Mutating a minibinder against an Arabidopsis RNase H type-1 domain

The target is an RNase H type-1 domain-containing protein from Arabidopsis.

Target sequence: MPSKAGWVIRDESGQFVSAGQATGNHTSNALESEFQALLIAMQSCWSHGHRKIWFEGDNREVMEILNRRKSRFDIFNWIRDVQAWKQRFQECRFTWINRKQNKPADILAKSHLPQNEQFKFYDYIPIVISSALQLENS

Starting binder sequence: SRRLIIEIAPGNWRIIVELPDDPAEAERHRLQSEFQDEVERESGALLFALVTSLLGADEFTRRFEAWLAARQ

Predicted complex (target, then binder):
């Protein structure tokens, strides 16, 4: 199954700034898919000029692996690549948080990309997530 | 400084970025985002991911600086 990534960037007040989506290569399991999506987002954020970045997520196993409290050799290449890109940032942290609804990014990741486009950047609110963004801000 | 929250899929990823306070650094950041937008429009996400992964950060920066020089 092809891996999908979607991300939504907001300022601290919750206002939309930008977003992106991409289709990655097939992965063997959900853990690999989470690492692939993270790697794509890290590369995009870095190439757009971000150098201080802070990832927050609700998957404890992913966070334990990213913070080197757990080892998983079956995804070694993914872990190596994420750690290499982490070092290219001036600050890059991975912090666990309680679950929150992440519907805008999930909707965007699942939305259609034409066959000849594997990446799309939005400096405006994509129509498919407009309602989800308004619900989170209300 | 302004912090940005970046949420990625799959899952409840929330991403915070800190934008530069220094005006010259802020302008460079804005220009690099514009450069990357042009690359993405011409190449597509898969080609971009391969180029960035194969070239690495140093070569990407060299191309960005050449792009800046050409605009003057």
């Amino acid at each position: 199954m092809p891996s999908k990534a979607g991300w939504v960037i907001r300022d601290e007040s919750g206002q939309f700034v930008s977003a992106g989506q991409a289709t990655g290569n097939h992965t063997s399991n959900a853990l690999e898919s989470e690492f692939q999506a993270l790697l794509i987002a890290m590369q995009s954020c870095w190439s757009h000029g971000h150098r201080k970045i802070w990832f927050e997520g609700d998957n404890r196993e992913v966070m334990e692996i990213l913070n080197r409290r757990k080892s998983r050799f079956d995804i070694f290449n993914w872990i190596r690549d994420v750690q290499a890109w982490k070092q290219r940032f001036q600050e890059c942290r991975f912090t666990w948080i309680n679950r929150k609804q992440n519907k805008p990014a999930d909707i965007l990741a699942k939305s259609h990309l034409p066959q000849n486009e594997q990446f799309k950047f939005y400096d405006y609110i994509p129509i498919v997530i407009s309602s989800a963004l308004q619900l989170e801000n209300s | 400084s302004r912090r940005l929250i970046i949420e990625i899929a799959p899952g409840n990823w929330r991403i915070i970025v800190e934008l530069p306070d220094d005006p010259a650094e802020a302008e460079r950041h804005r220009l690099q985002s514009e450069f990357q937008d042009e690359v993405e429009r011409e190449s597509g996400a898969l080609l971009f991911a391969l180029v960035t992964s194969l070239l690495g950060a140093d070569e990407f920066t060299r191309r960005f600086e050449a792009w800046l020089a050409a605009r003057q």

All structures and binding effects described here are computed, not measured.

Trial 1 makes four binder mutations: R to K at position 2, A to G at 9, R to M at 14 and A to V at 57. R2 has no steady contact, A9 grazes target D106, strand residue R14 forms a salt bridge with target E56, and A57 rests against target W46 and R88. For binding to the target, the set is predicted to be inconsequential, and the starting design remains the current lead. M14 loses the salt bridge but keeps its backbone hydrogen bond to E56, while V57 adds target W85. Either the salt bridge is dispensable or other gains offset it.

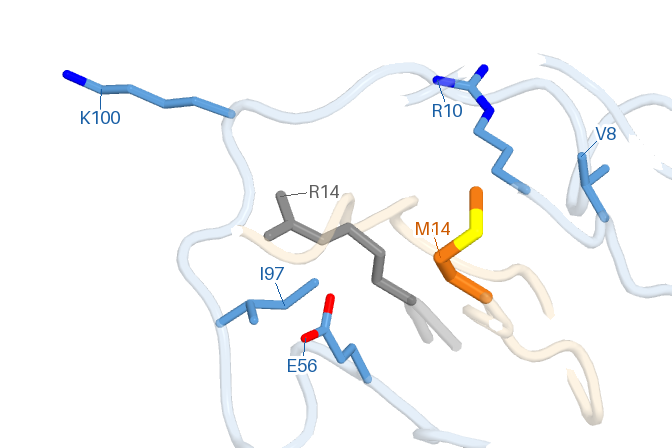
R to M at position 14 near target V8, R10, E56 and I97, with the old side chain gray, the new one orange and target residues blue. In every panel, a dashed line is a polar contact in that particular model; only those that persist from model to model count as bonds in the text.

Trial 2 changes A to P at loop position 9, which skims target D106, and I to T at strand position 16, which lies against target W54. The computed verdict is favorable, and the pair becomes the current lead. P9 meets target A30, T16 preserves the W54 contacts, and binder W13 gains a hydrogen bond to target E34. Proline may stiffen the loop leading into the strand, though neither mutation is tested alone.

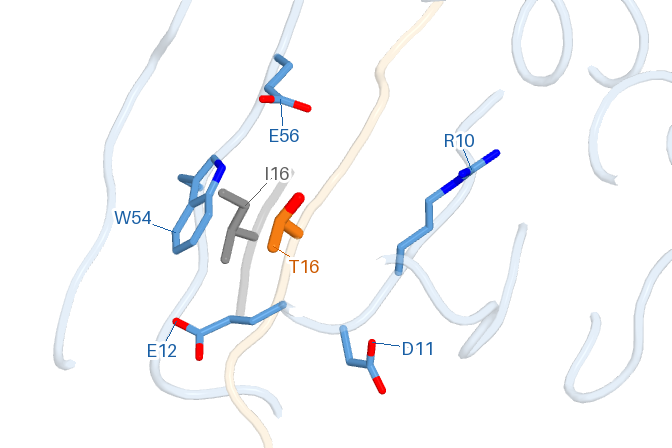
I to T at position 16, with target R10, E12, W54 and E56.

Trial 3 changes N to R at position 12 and L to P at 54. On the strand, N12 hydrogen-bonds to target D106, while L54, in the third helix, makes no lasting contact. Probably, these mutations leave the binder binding more tightly in the model, and both are carried forward. R12 forms salt bridges with target E34, D58 and D106, and P54 settles against target A84 and W85. A positive charge should suit that acidic cluster, despite target R99 nearby, but the new nonpolar contact may contribute too.

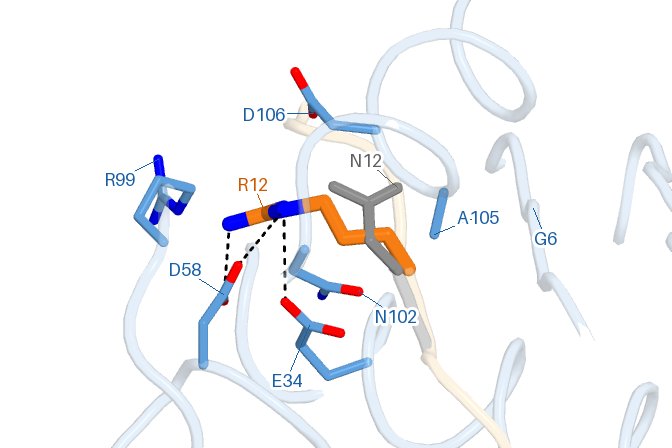
N to R at position 12, with target E34, D58, R99 and D106.

Trial 4 changes R to K at position 12, within that acidic cluster, and V to Q at 17, where the valine sits against target I9, H50 and I53. So edited, the binder is expected to bind far less strongly, and the current lead stands. K12 retains the bridges to E34 and D58 but loses D106. Q17 gains hydrogen bonds, including one to H50, yet puts a polar amide beside isoleucines. Either lysine's narrower bonding reach or the cost of burying that amide could explain the loss.

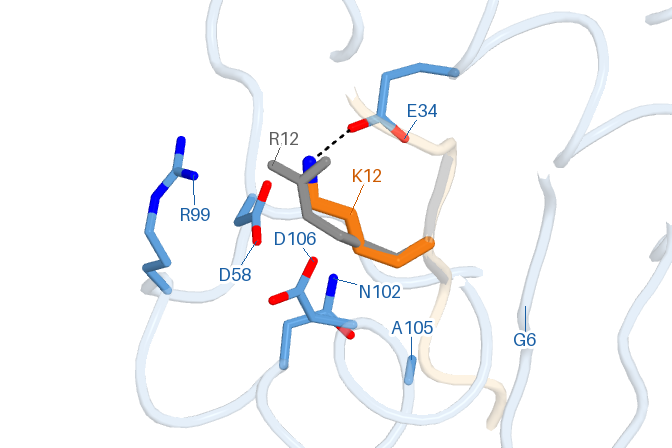
R to K at position 12, with target E34, D58 and D106.

Trial 5 changes W to I at position 13 and T to L at 16. W13 fills a pocket lined by target A37, L38, F55, E56, G57, V62 and M63, and T16 touches target E12 and W54. The variant's predicted affinity comes out behind the current lead, so it is dropped. I13 no longer reaches E56, G57, V62 or M63, and L16 trades its side-chain contacts for target D11. An underfilled pocket is a plausible cause, although both positions lose packing.

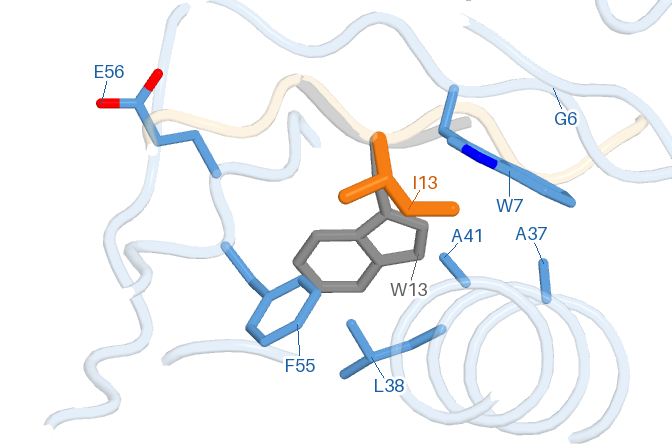
W to I at position 13, with target A37, L38, F55 and E56.

Trial 6 changes E to K at position 18 and D to Q at 58. Both binder acids form salt bridges, E18 at the strand's end with target K52, and D58 on the third helix with target R88. For binding, the pair is predicted to be very harmful and is discarded. K18 now faces a like charge in K52, and Q58 only brushes R88. Losing these charge pairings probably outweighs relieving E18's repulsion from target E12 and E91.

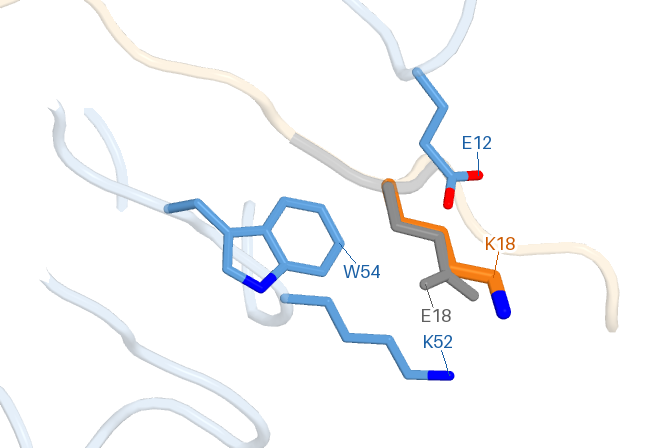
E to K at position 18, with target E12, K52 and W54.

Trial 7 changes R to K at position 14, A to R at 45, A to R at 57 and F to R at 60. R14 bridges to target E56 and E136, and loop residue A45 has no stable partner. A57 touches target W46, W85 and R88, and F60 touches W46 and S47. The modelled verdict is strongly unfavorable, leaving the current lead in place. K14 loses its bridges and sits near target R10, R45 hardly reaches the target, R57 crowds the positive R88, and R60 abandons W46. Positive charge seems ill suited to this tryptophan patch, though no single mutation can be blamed.

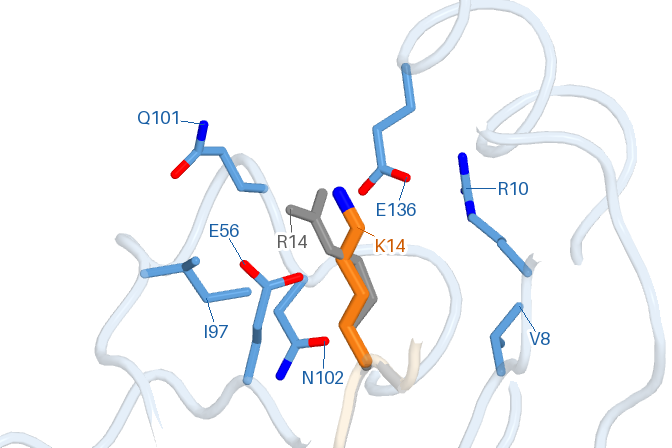
R to K at position 14, with target R10, E56 and E136.

Trial 8 changes P to G at position 10 and Q to W at 32. Loop residue P10 contacts target K4, A109 and K110. Q32, on the second helix, hydrogen-bonds to target R51 and the backbone of W46 and S47. The pair probably tightens binding, by prediction, and becomes the current lead. G10 makes only glancing contacts, whereas W32 lies against target W46 and G49 and keeps the S47 bond. Binder L46 and F48 also gain contacts with target F121 and Q43, respectively. Extra aromatic burial is a likely reason, though glycine may also let the loop relax.

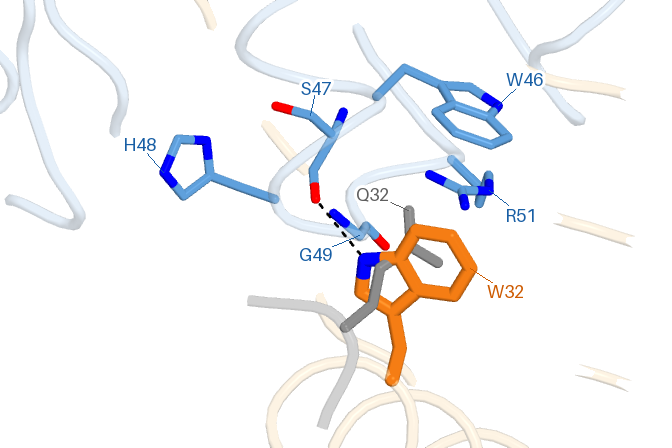
Q to W at position 32, with target W46, S47, G49 and R51.

Trial 9 changes E to N at position 7, where the glutamate pairs with target R99, and W to F at 13, the pocket residue. With these mutations, the binder is predicted to bind much less strongly, and neither is kept. N7 finds no steady partner, and F13 loses target F55, E56 and V62. The smaller ring apparently cannot fill the pocket, although the lost salt bridge may share the blame.

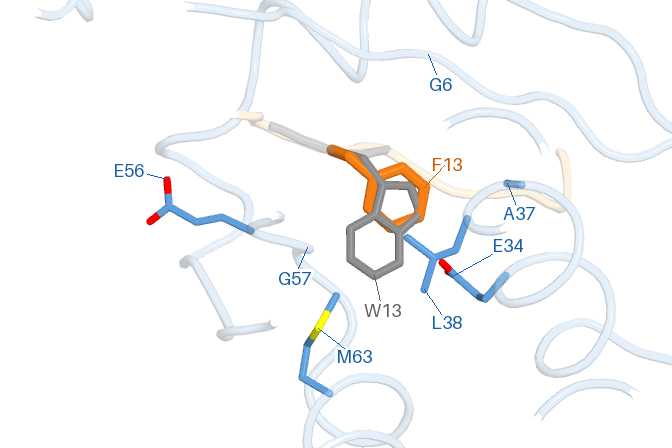
W to F at position 13, with target A37, L38, G57 and M63.

Trial 10 changes W to F at position 13, R to S at 14, L to A at 47 and F to A at 48. W13 occupies its pocket and R14 pairs with target E56. In the loop, L47 touches target S47, and F48 nestles among target I40, Q43, S44, F119 and F121. Computed affinity comes out behind the current lead, which stays. F13 again loses pocket contacts, both alanines disengage, and S14 hydrogen-bonds to target N102. Lost nonpolar burial is the likely cost, but the contacts do not explain why the drop is smaller than in trial 9.

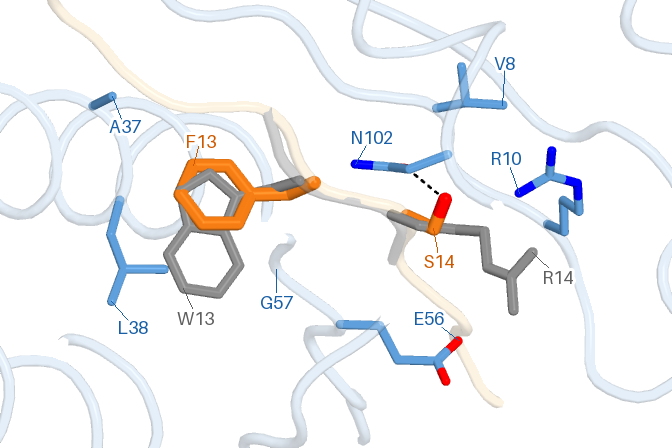
W to F at position 13 and R to S at 14, with target A37, L38, E56 and N102.

Trial 11 changes R to S at position 14, T to I at 16, S to L at 33 and T to D at 61. R14 pairs with target E56 but sits near the positive R10, and T16 rests on target W54. S33 has no steady contact, and T61 grazes target W46. For binding, the set is predicted to be beneficial, and all four are carried forward. S14 bonds to target N102 through both side chain and backbone, and the restored I16 spans target E12, W54 and E56. L33 brushes target H48, while D61 leans on W46 and pairs with target R51. Relieved repulsion, broader packing and the new salt bridge could each help.

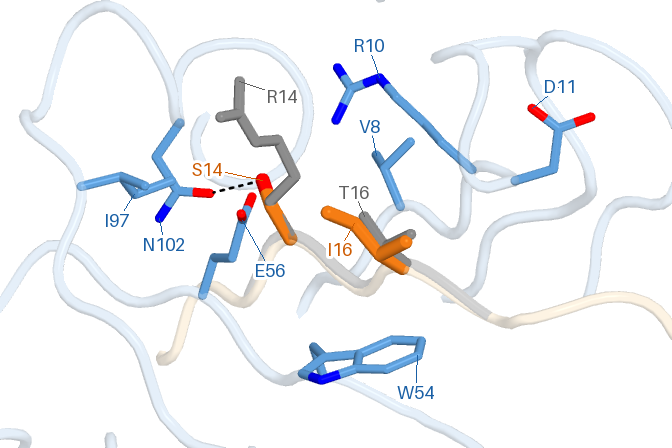
R to S at position 14 and T to I at 16, with target R10, W54, E56 and N102.

Trial 12 changes I to V at position 5, which has no steady target contact, and S to A at 14, whose hydroxyl bonds to target N102. The predicted verdict is unfavorable, so the current lead is retained. V5 likewise stays clear of the target, and A14 keeps only the backbone bonds. This suggests that the hydroxyl is useful, though an indirect effect from position 5 cannot be excluded.

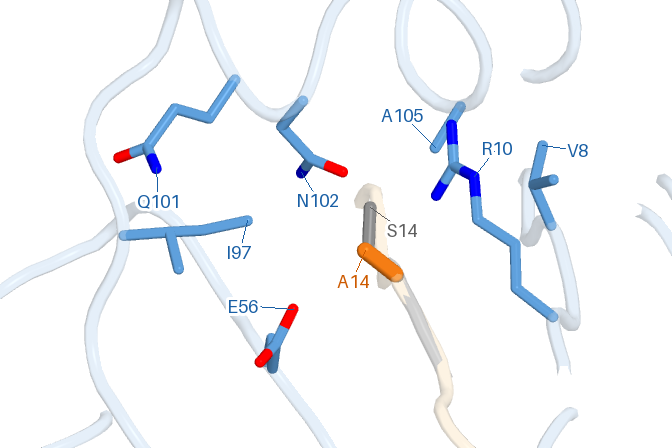
S to A at position 14, with target E56 and N102.

Trial 13 changes R to N at position 12, at the target's acidic cluster, and H to Q at 29, where the histidine touches target G49 and bonds to the H48 backbone. The model suggests that these leave the binder binding less tightly, and they are set aside. N12 hydrogen-bonds to target D106 but forms no salt bridges, and Q29 bonds to the G49 backbone instead. The missing charge is the likelier cause, in keeping with trial 3.

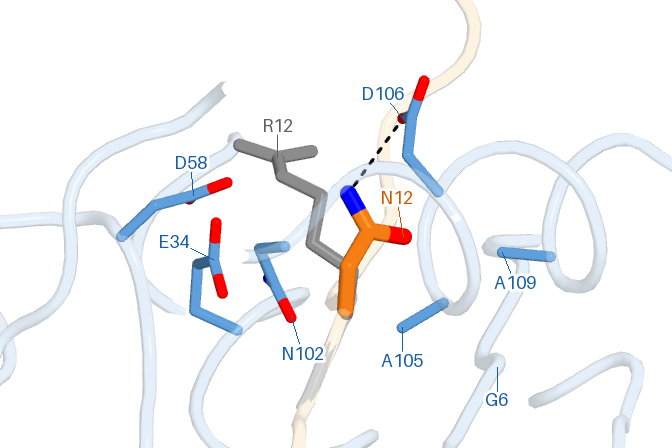
R to N at position 12, with target E34, D58 and D106.

Trial 14 changes V to L at position 51 and T to R at 52, both in a loop. V51 touches target W46 and bonds through its backbone to Q43, while T52 skims target Q43 and W85. So edited, the binder is expected to bind about as strongly, and the current lead is unchanged. L51 contacts Q43, W46 and S47 but loses the backbone bond, and R52 remains peripheral. Binder F60 also slips off W46, so gains and losses may cancel.

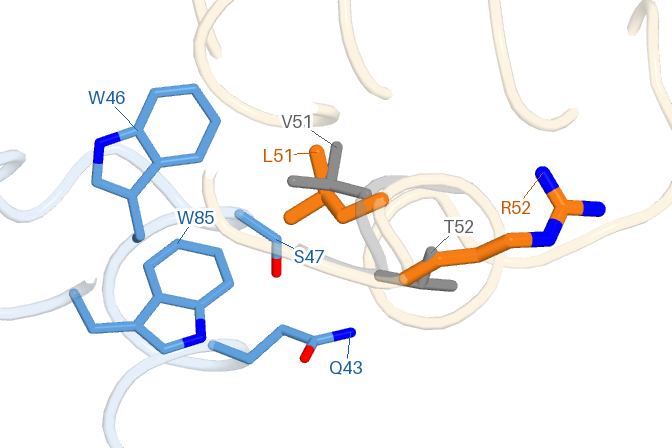
V to L at position 51 and T to R at 52, with target Q43, W46, S47 and W85.

Trial 15 changes F to T at position 48 and A to I at 57. F48 sits among target I40, Q43, S44, F119 and F121, and A57 against target W46 and W85. Predicted affinity comes out behind the current lead, and the pair is dropped. T48 loses I40 but keeps its other neighbors, and I57 adds target R88. Since valine at 57 appeared tolerated in trial 1, the missing aromatic ring is the stronger suspect, though isoleucine could be too bulky.

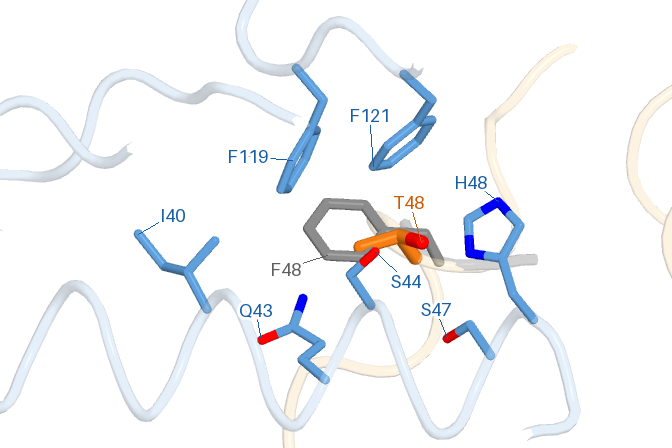
F to T at position 48, with target I40, Q43, F119 and F121.

Trial 16 changes R to N at position 12, where arginine bridges the target's acids, and W to N at 32, where tryptophan covers target W46 and G49. For binding, the pair is predicted to be very harmful and is not kept. N12 forfeits the salt bridges, and N32 keeps the bond to target S47 but leaves W46 and G49 for H48. The drop exceeds that in trial 13, which hints that W32's packing matters in its own right.

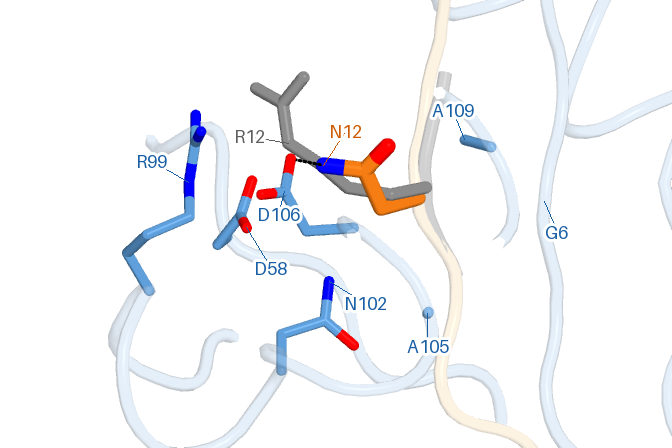
R to N at position 12, with target D58, N102 and D106.

The best design overall comes from trial 11. It is predicted to bind far better than the start, with a confidently modelled interface, and differs from it by P9, G10, R12, S14, W32, L33, P54 and D61.

Final binder sequence: SRRLIIEIPGGRWSIIVELPDDPAEAERHRLWLEFQDEVERESGALLFALVTSPLGADEFDRRFEAWLAARQ

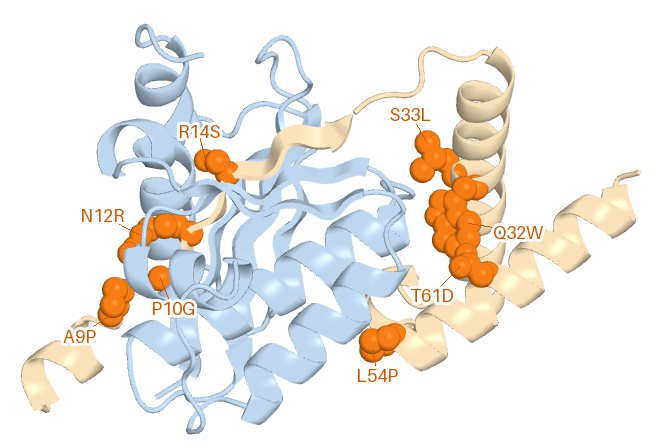
The whole final complex, with the target pale blue, the binder pale orange and side chains that differ from the start as orange spheres.

The predictions favor a binder whose strand, positions 11 to 18, pairs through its backbone with target strands on both sides. Along it they favor arginine at 12 for target E34, D58 and D106, tryptophan at 13 to fill the pocket, and serine at 14 for target N102. Nonpolar side chains suit 15 and 17, isoleucine or threonine fits 16, and an acid at 18 complements target K52.

Beyond the strand, they favor covering target W46 and W85 with binder W32, P54, a small nonpolar residue at 57 and F60, and placing binder F48 against target I40, F119 and F121. Binder acids at 58 and 61 complement target R88 and R51. Because the mutations came in groups, these preferences are inferences, but the models argue against shrinking the aromatics at 13, 32 and 48, replacing arginine at 12, making 17 polar, or putting positive charge at 18, 57 or 60.